The target was a bacterial phosphoribosyltransferase.

Target sequence: MDIERIKLFKDRKEAGIKLANILSKYKSQENILILALPRGGVPVAFEVAKSLKTTLDVFITRKLRFPDNPELAVGALAENGEIFLNKDLIDYCPDNYLEEETSFQKEEIKRRQILYRDGKGLPSFIGKDVILIDDGIATGATMIATIHALRASGIKKLIIALPVAPPGIVKELNKLADELVIIYTPSPFLAVGEHYQDFRQVSDDEVKEYLEEAKTIDQFHKEVRL

Starting nanobody sequence: QVQLVESGGALVQPGGSLRLSCAASGFTSGSIAWRWYRQAPGKEREWVAGIIVGSTYTKYEDSVKGRFTISRDDARNTVYLQMNSLKPEDTAVYYCAKVVPIYFLGNEEYWGQGTQVTVSS

Backbone model:
């Protein structure tokens, strides 16, 4: 097994720093909003937002799991209520399962909204240039759902920025975004975590800490700019 | 190169049994489902049964429920169709298919060449 040849990043911080360098043309632009897919996207997006001196927030999207295999996604649910379903899987779900799983994931979204935003809903994205960030992408379920939800929200421009993704998703993501930045597209592609040396789980407390630190940095730059 | 090879088709008498097999090779990404289809002479291909990979969930067309059983062997990358209580109307070319996701935007379905099942006295 050749797994050490596949490690592309030490950790999410390194990935975020590298991604920020590629995105340097967006530095200090007032209309830019960095959105992270929690939880793993937040440390990456934090380094980008810090470097570009711009606002960081999250966009909460949850996988809708298959009943006896949680690694399979029957769909995804975005916090604005958008739902996306894989038609080839949903017909196999027991009666009422989809409603039950959707309700469960809605409660998890609500819990994260309370924890990360003090219970406030989504801010307005109208007219914003959004840089959407995750730590990587495998099947794209949550990313695709998030893209459609953002487009429905009146954003001006969508930039997708990822440290790692499979080569096969590039064509589809290019159709959906105004700009696509991917540092590496390894072949063969493994799970996202296989491309990081350190891929420990990111806790809710860590997400909250990154968001608070980013808010403090953002306020400082707005007060001393000029 | 992806390949699906069906086997086990034969001539049987009404009430008989057959077991179809379909082996896959050359796939580099996982699949989400296996399906069996059949096509009788002069008719359109119809779905017969499906099974979800990594799951116990199966589904059957109404006319084969209780008579046909789909199963899989993930280690051998093979799907099976056990056909019992066969009837003349089950006469068809049987095709296996493997469903592969295209990154949540859809699925791609790969087909085998088919195996002939004939139920006749």

The structures and binding effects described here, however plausible, were computed rather than measured.

## Candidate 1: G50L

G50L, applied to CDR2, yielded a binder predicted to be equivalent to the starting design. Glycine had only grazed target Y92, whereas leucine packed against it. Hydrogen bonds were rearranged and binder R35 lost its salt bridge to target D88, so gains and losses may have cancelled. G50 stayed.

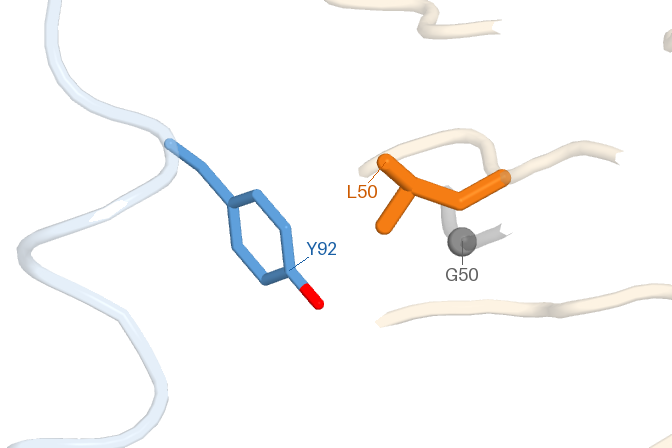
G50L beside target Y92, with the old side chain in gray, the new one in orange and target residues in blue. The close-ups each come from a single predicted structure, whose polar contacts are dashed; the description keeps to bonds found in a majority of the models.

## Candidate 2: Y103F

Carrying Y103F in CDR3, the nanobody was predicted to bind about as well as the starting design. Tyrosine had rested on target T139, P166, G168 and I169, while phenylalanine met I144, I169 and E172. The hydroxyl appeared dispensable, but Y103 was retained.

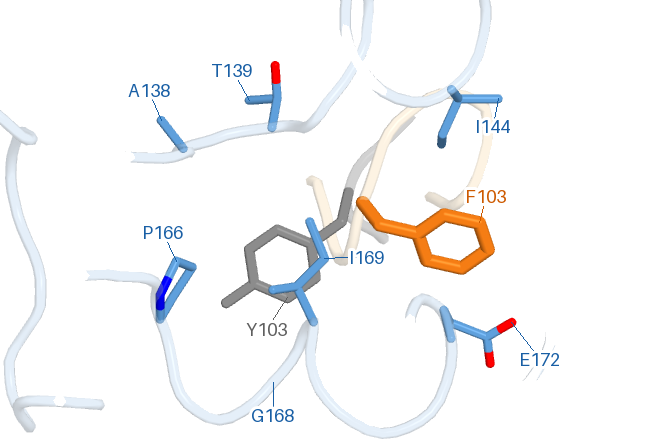
Y103F among target T139, I144, P166, G168, I169 and E172.

## Candidate 3: I52R

I52R in CDR2 was expected to weaken binding greatly and was rejected. Isoleucine had packed against target F66, L89 and Y92, whereas the arginine variant could not be placed reliably. A large, charged side chain probably suited this hydrophobic cluster poorly.

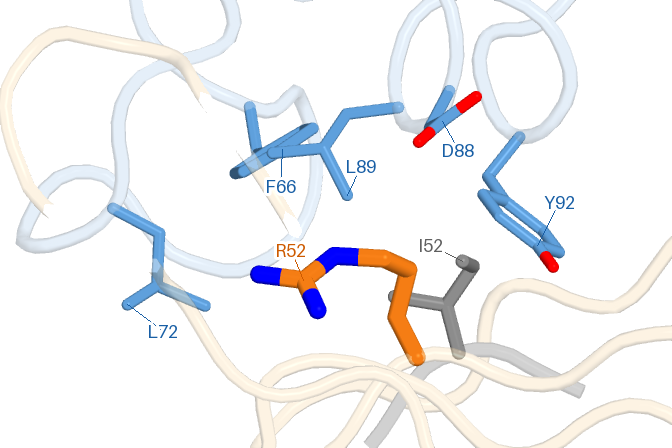
I52R with target F66, L72, D88, L89 and Y92.

## Candidate 4: A33V

A33V in CDR1 yielded a tighter predicted binder, which became the best design so far. Alanine had made no steady contact, but valine lightly touched target D88, L89 and Y92, perhaps filling a small gap. The backbone of binder V53 also gained a hydrogen bond to target N69.

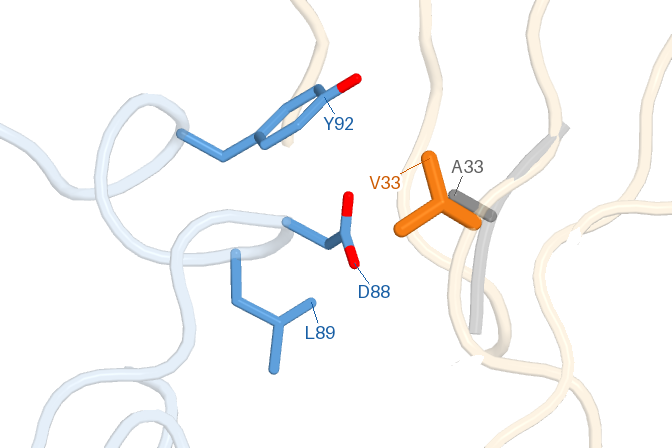
A33V near target D88, L89 and Y92.

## Candidate 5: S55R

With S55R in CDR2, predicted binding was far weaker than for the best design so far. Serine had packed on target F66 and hydrogen-bonded to D68. Although that aspartate might seem a natural partner for arginine, no dependable bound structure emerged to explain the loss. S55 stayed.

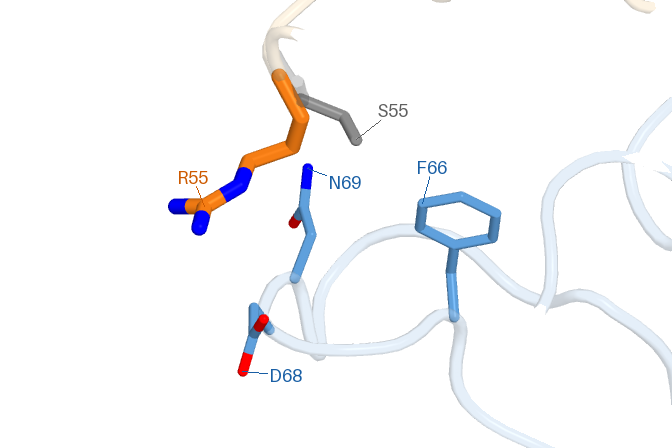
S55R beside target F66, D68 and N69.

## Candidate 6: V99K

V99K in CDR3 was expected to weaken binding and was dropped. Valine had only brushed target D88, whereas lysine packed against it and formed a salt bridge. However, binder I32 left target L72, and binder V53 and N107 lost hydrogen bonds to target N69 and N86, respectively. The new ion pair apparently did not repay these losses.

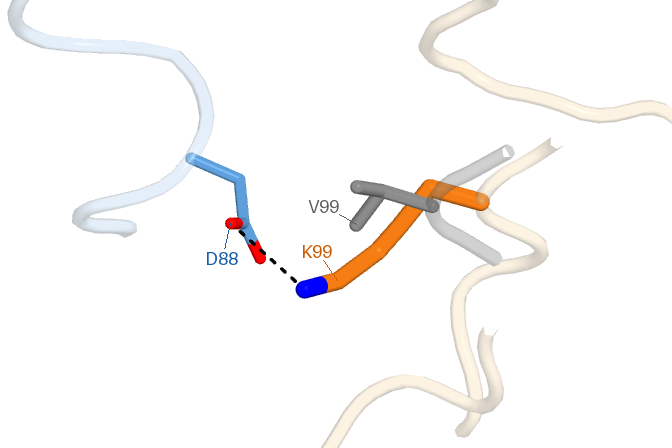
V99K beside target D88.

## Candidate 7: S55K

S55K yielded a far looser predicted binder and was discarded. Where serine had contacted target F66 and D68, lysine gave no trustworthy binding geometry. Together with the arginine result, this suggested that positive charge was unwelcome at this CDR2 position.

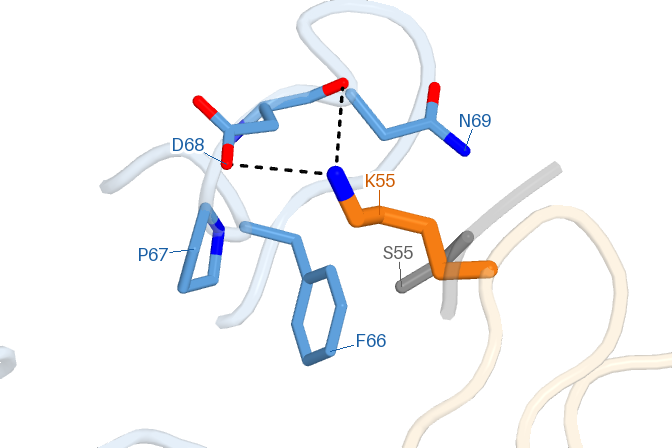
S55K with target F66, P67, D68 and N69.

## Candidate 8: P101E

Carrying P101E in CDR3, the nanobody was predicted to bind more strongly than the best design so far. Proline had packed on target T139, while glutamate hydrogen-bonded to target N86. This polar contact may have outweighed the loss of a backbone hydrogen bond between binder F104 and target T139. A33V+P101E was carried forward.

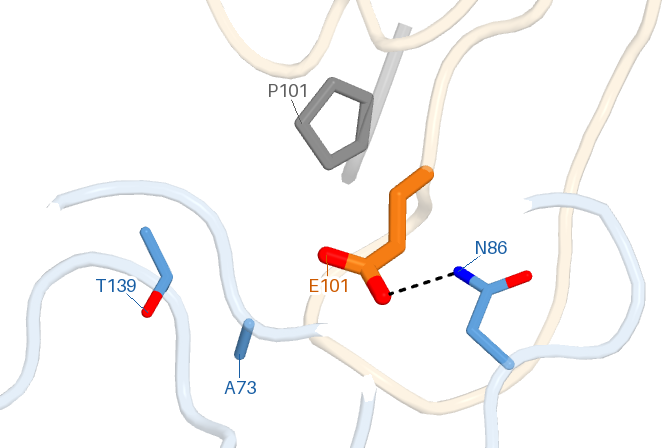
P101E near target A73, N86 and T139.

## Candidate 9: F104R

F104R in CDR3 was expected to weaken binding severely. Phenylalanine had covered target G75, A76, F84, A141 and I144. Arginine regained the backbone bond to target T139 but packed only on G140 and A141, and binder E101 lost its bond to target N86. This nonpolar surface seemed to favor a hydrophobic ring, and F104 stayed.

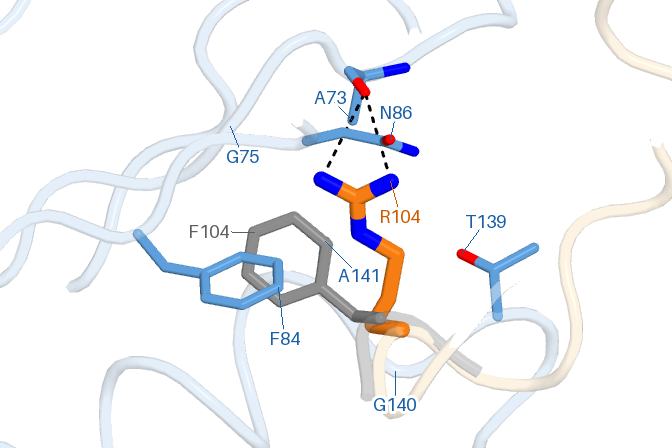
F104R among target G75, F84, N86, T139, G140 and A141.

## Candidate 10: V53H

V53H in CDR2 yielded a binder computed to be on a par with the best design so far, and was not kept. Both residues hydrogen-bonded to target N69 through the backbone, which probably explains why the side chain mattered little.

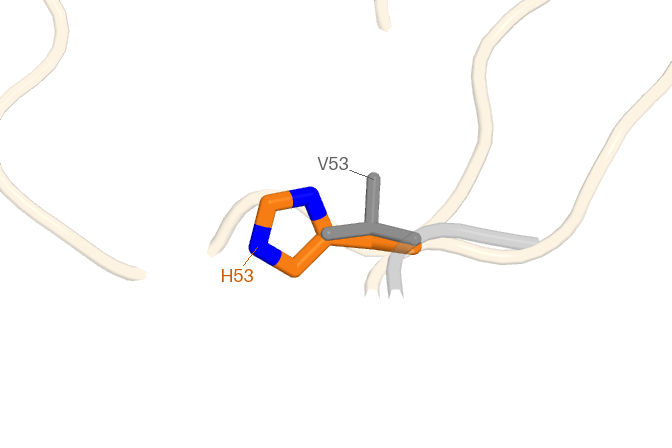
V53H, with no target residue close enough to be drawn.

## Candidate 11: G50D

With G50D, the nanobody was predicted to bind more weakly. Unlike glycine, aspartate packed on target Y92 and hydrogen-bonded to it. Yet binder V33 and K59 lost packing on target Y92 and D91, respectively, and binder R35 lost its salt bridge. Since leucine had broken that bridge without a net penalty, burying a charge was a likelier cause. G50 remained.

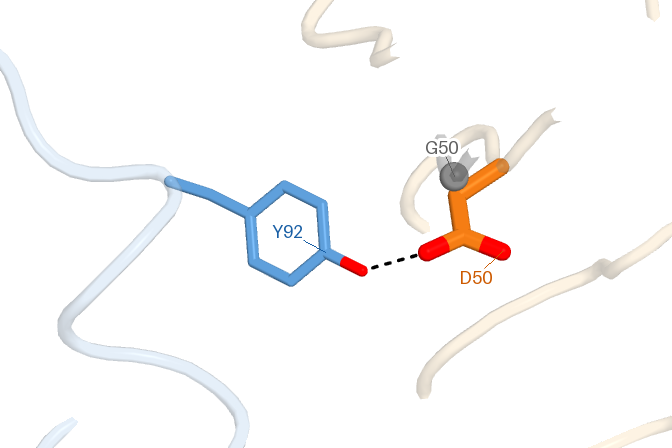
G50D beside target Y92.

## Candidate 12: S55I

S55I was expected to leave binding much as it was, and was not adopted. Isoleucine kept the packing on target F66 but could not form serine's hydrogen bond to D68. Binder V53 and T56 also lost hydrogen bonds. In apparent compensation, binder Y57 bonded to target D68, and binder V99 and Y103 gained packing.

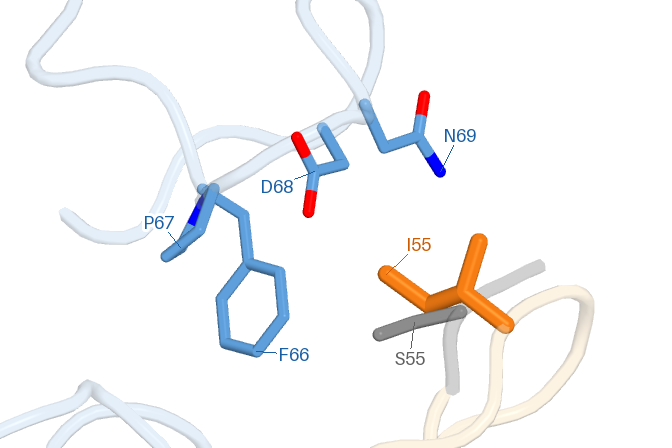
S55I with target F66, P67, D68 and N69.

## Candidate 13: I52F

I52F yielded a much looser predicted binder and was rejected. Phenylalanine preserved isoleucine's contacts with target F66, L89 and Y92 and added L72. Although CDR3 also gained contacts, binder S55 lost its hold on target F66 and D68, and binder T56 lost its backbone bond to D68. The larger ring may have displaced the neighboring stretch of CDR2.

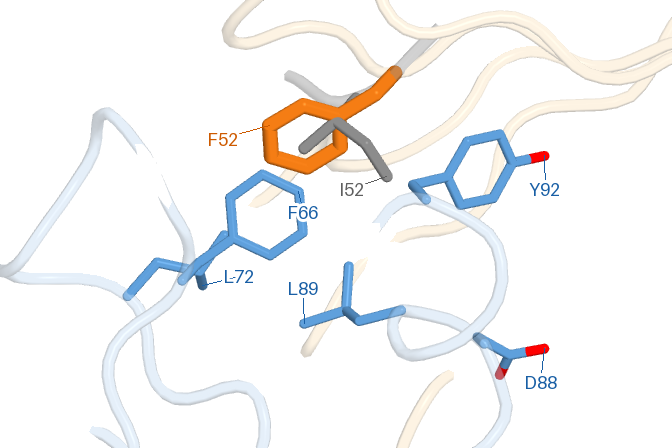
I52F among target F66, L72, D88, L89 and Y92.

## Candidate 14: Y103Q

Carrying Y103Q, the nanobody was predicted to be a far weaker binder than the best design so far. Of tyrosine's contacts with target T139, P166, G168 and I169, glutamine kept only I169. Binder F104 also shifted from target G75, A76 and F84 toward I137, G140 and M143. Because phenylalanine had been tolerated, a ring at 103 probably supplied packing and helped position its neighbor. Y103 stayed.

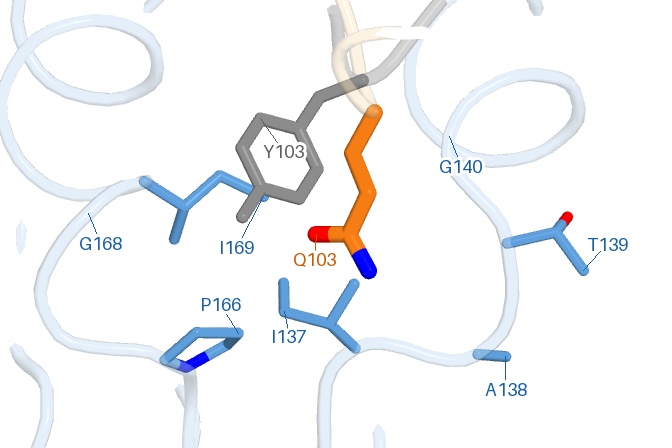
Y103Q near target I137, T139, G140, P166, G168 and I169.

## Candidate 15: N107L

N107L in CDR3 was expected to weaken binding sharply and was dropped. Asparagine had hydrogen-bonded to target N86 and D88, whereas leucine merely lay against D88. The two side chains are similar in size, so the missing amide was the likely cause.

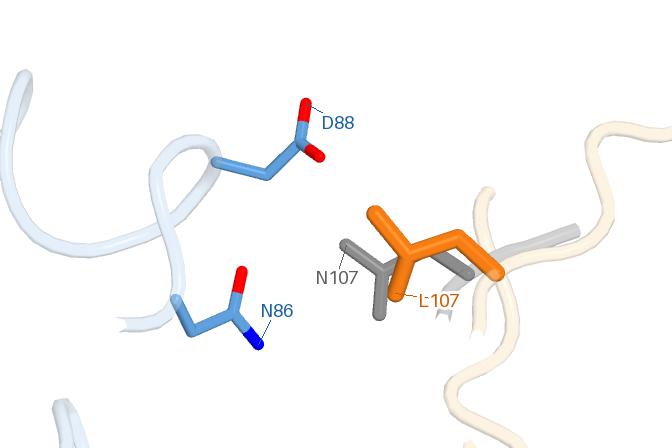
N107L beside target N86 and D88.

## Candidate 16: R35Y

R35Y in CDR1 yielded a looser predicted binder. Tyrosine exchanged arginine's salt bridge with target D88 for a hydrogen bond and added packing on target Y92. The acidic D88 seemed better served by a charged partner at this position, and R35 was retained.

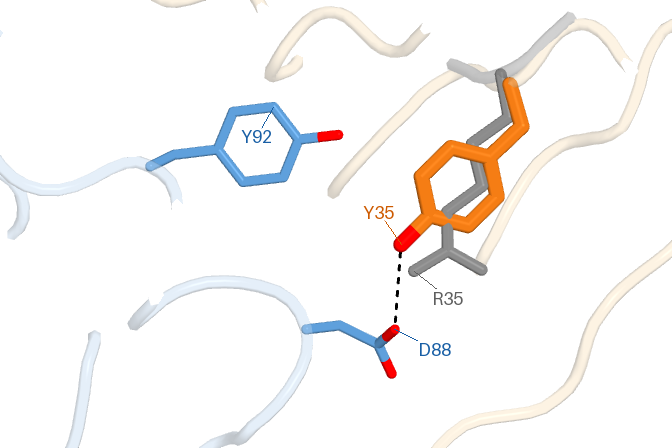
R35Y beside target D88 and Y92.

## Candidate 17: S55M

With S55M, the nanobody was predicted to bind more strongly than the best design so far, and the replacement was kept. Methionine gave up serine's hydrogen bond to target D68 but extended the packing from F66 to D68 and N69. The surrounding contacts changed as they had with isoleucine, so the advantage plausibly came from the reach of this flexible, uncharged side chain.

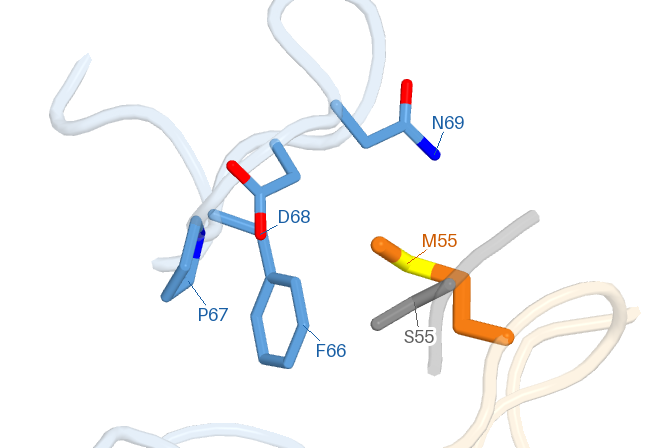
S55M with target F66, P67, D68 and N69.

## The resulting design

The best design overall was A33V+S55M+P101E. Its interface was modelled with confidence, and its predicted binding was far better than that of the starting nanobody.

Final sequence: QVQLVESGGALVQPGGSLRLSCAASGFTSGSIVWRWYRQAPGKEREWVAGIIVGMTYTKYEDSVKGRFTISRDDARNTVYLQMNSLKPEDTAVYYCAKVVEIYFLGNEEYWGQGTQVTVSS

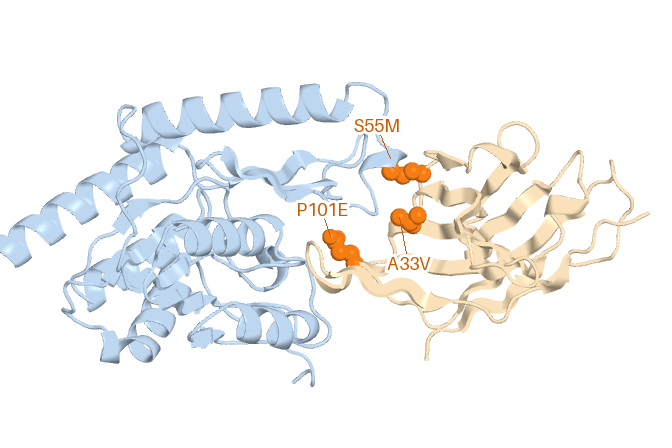
The final complex, with the target in pale blue, the binder in pale orange and the side chains that differ from the start as orange spheres.

## What the target wants from a binder

The predictions favored well-fitted packing on two largely hydrophobic patches. Around target F66 and Y92, the binder did best with valine at 33, isoleucine at 52 and methionine at 55, alongside Y57 and K59, which were never varied. On the other patch, they favored aromatic rings at binder 103, against target I169 and its neighbors, and at binder 104, against target G75, A76, F84, A141 and I144.

At target N86 and D88, the predictions favored polar partners: the charge of binder R35 and the amide of binder N107. Glutamate was preferred to proline at binder 101, although in the final model it packed on target T139 instead of bonding to N86, leaving the source of its benefit uncertain.

The binder replacements to avoid were those introducing positive charge at 52, 55, 99 or 104, aspartate at 50 or a bulky ring at 52, and those removing the ring at 103, the charge at 35 or the amide at 107. A new local contact often brought no predicted gain when neighboring contacts were lost with it.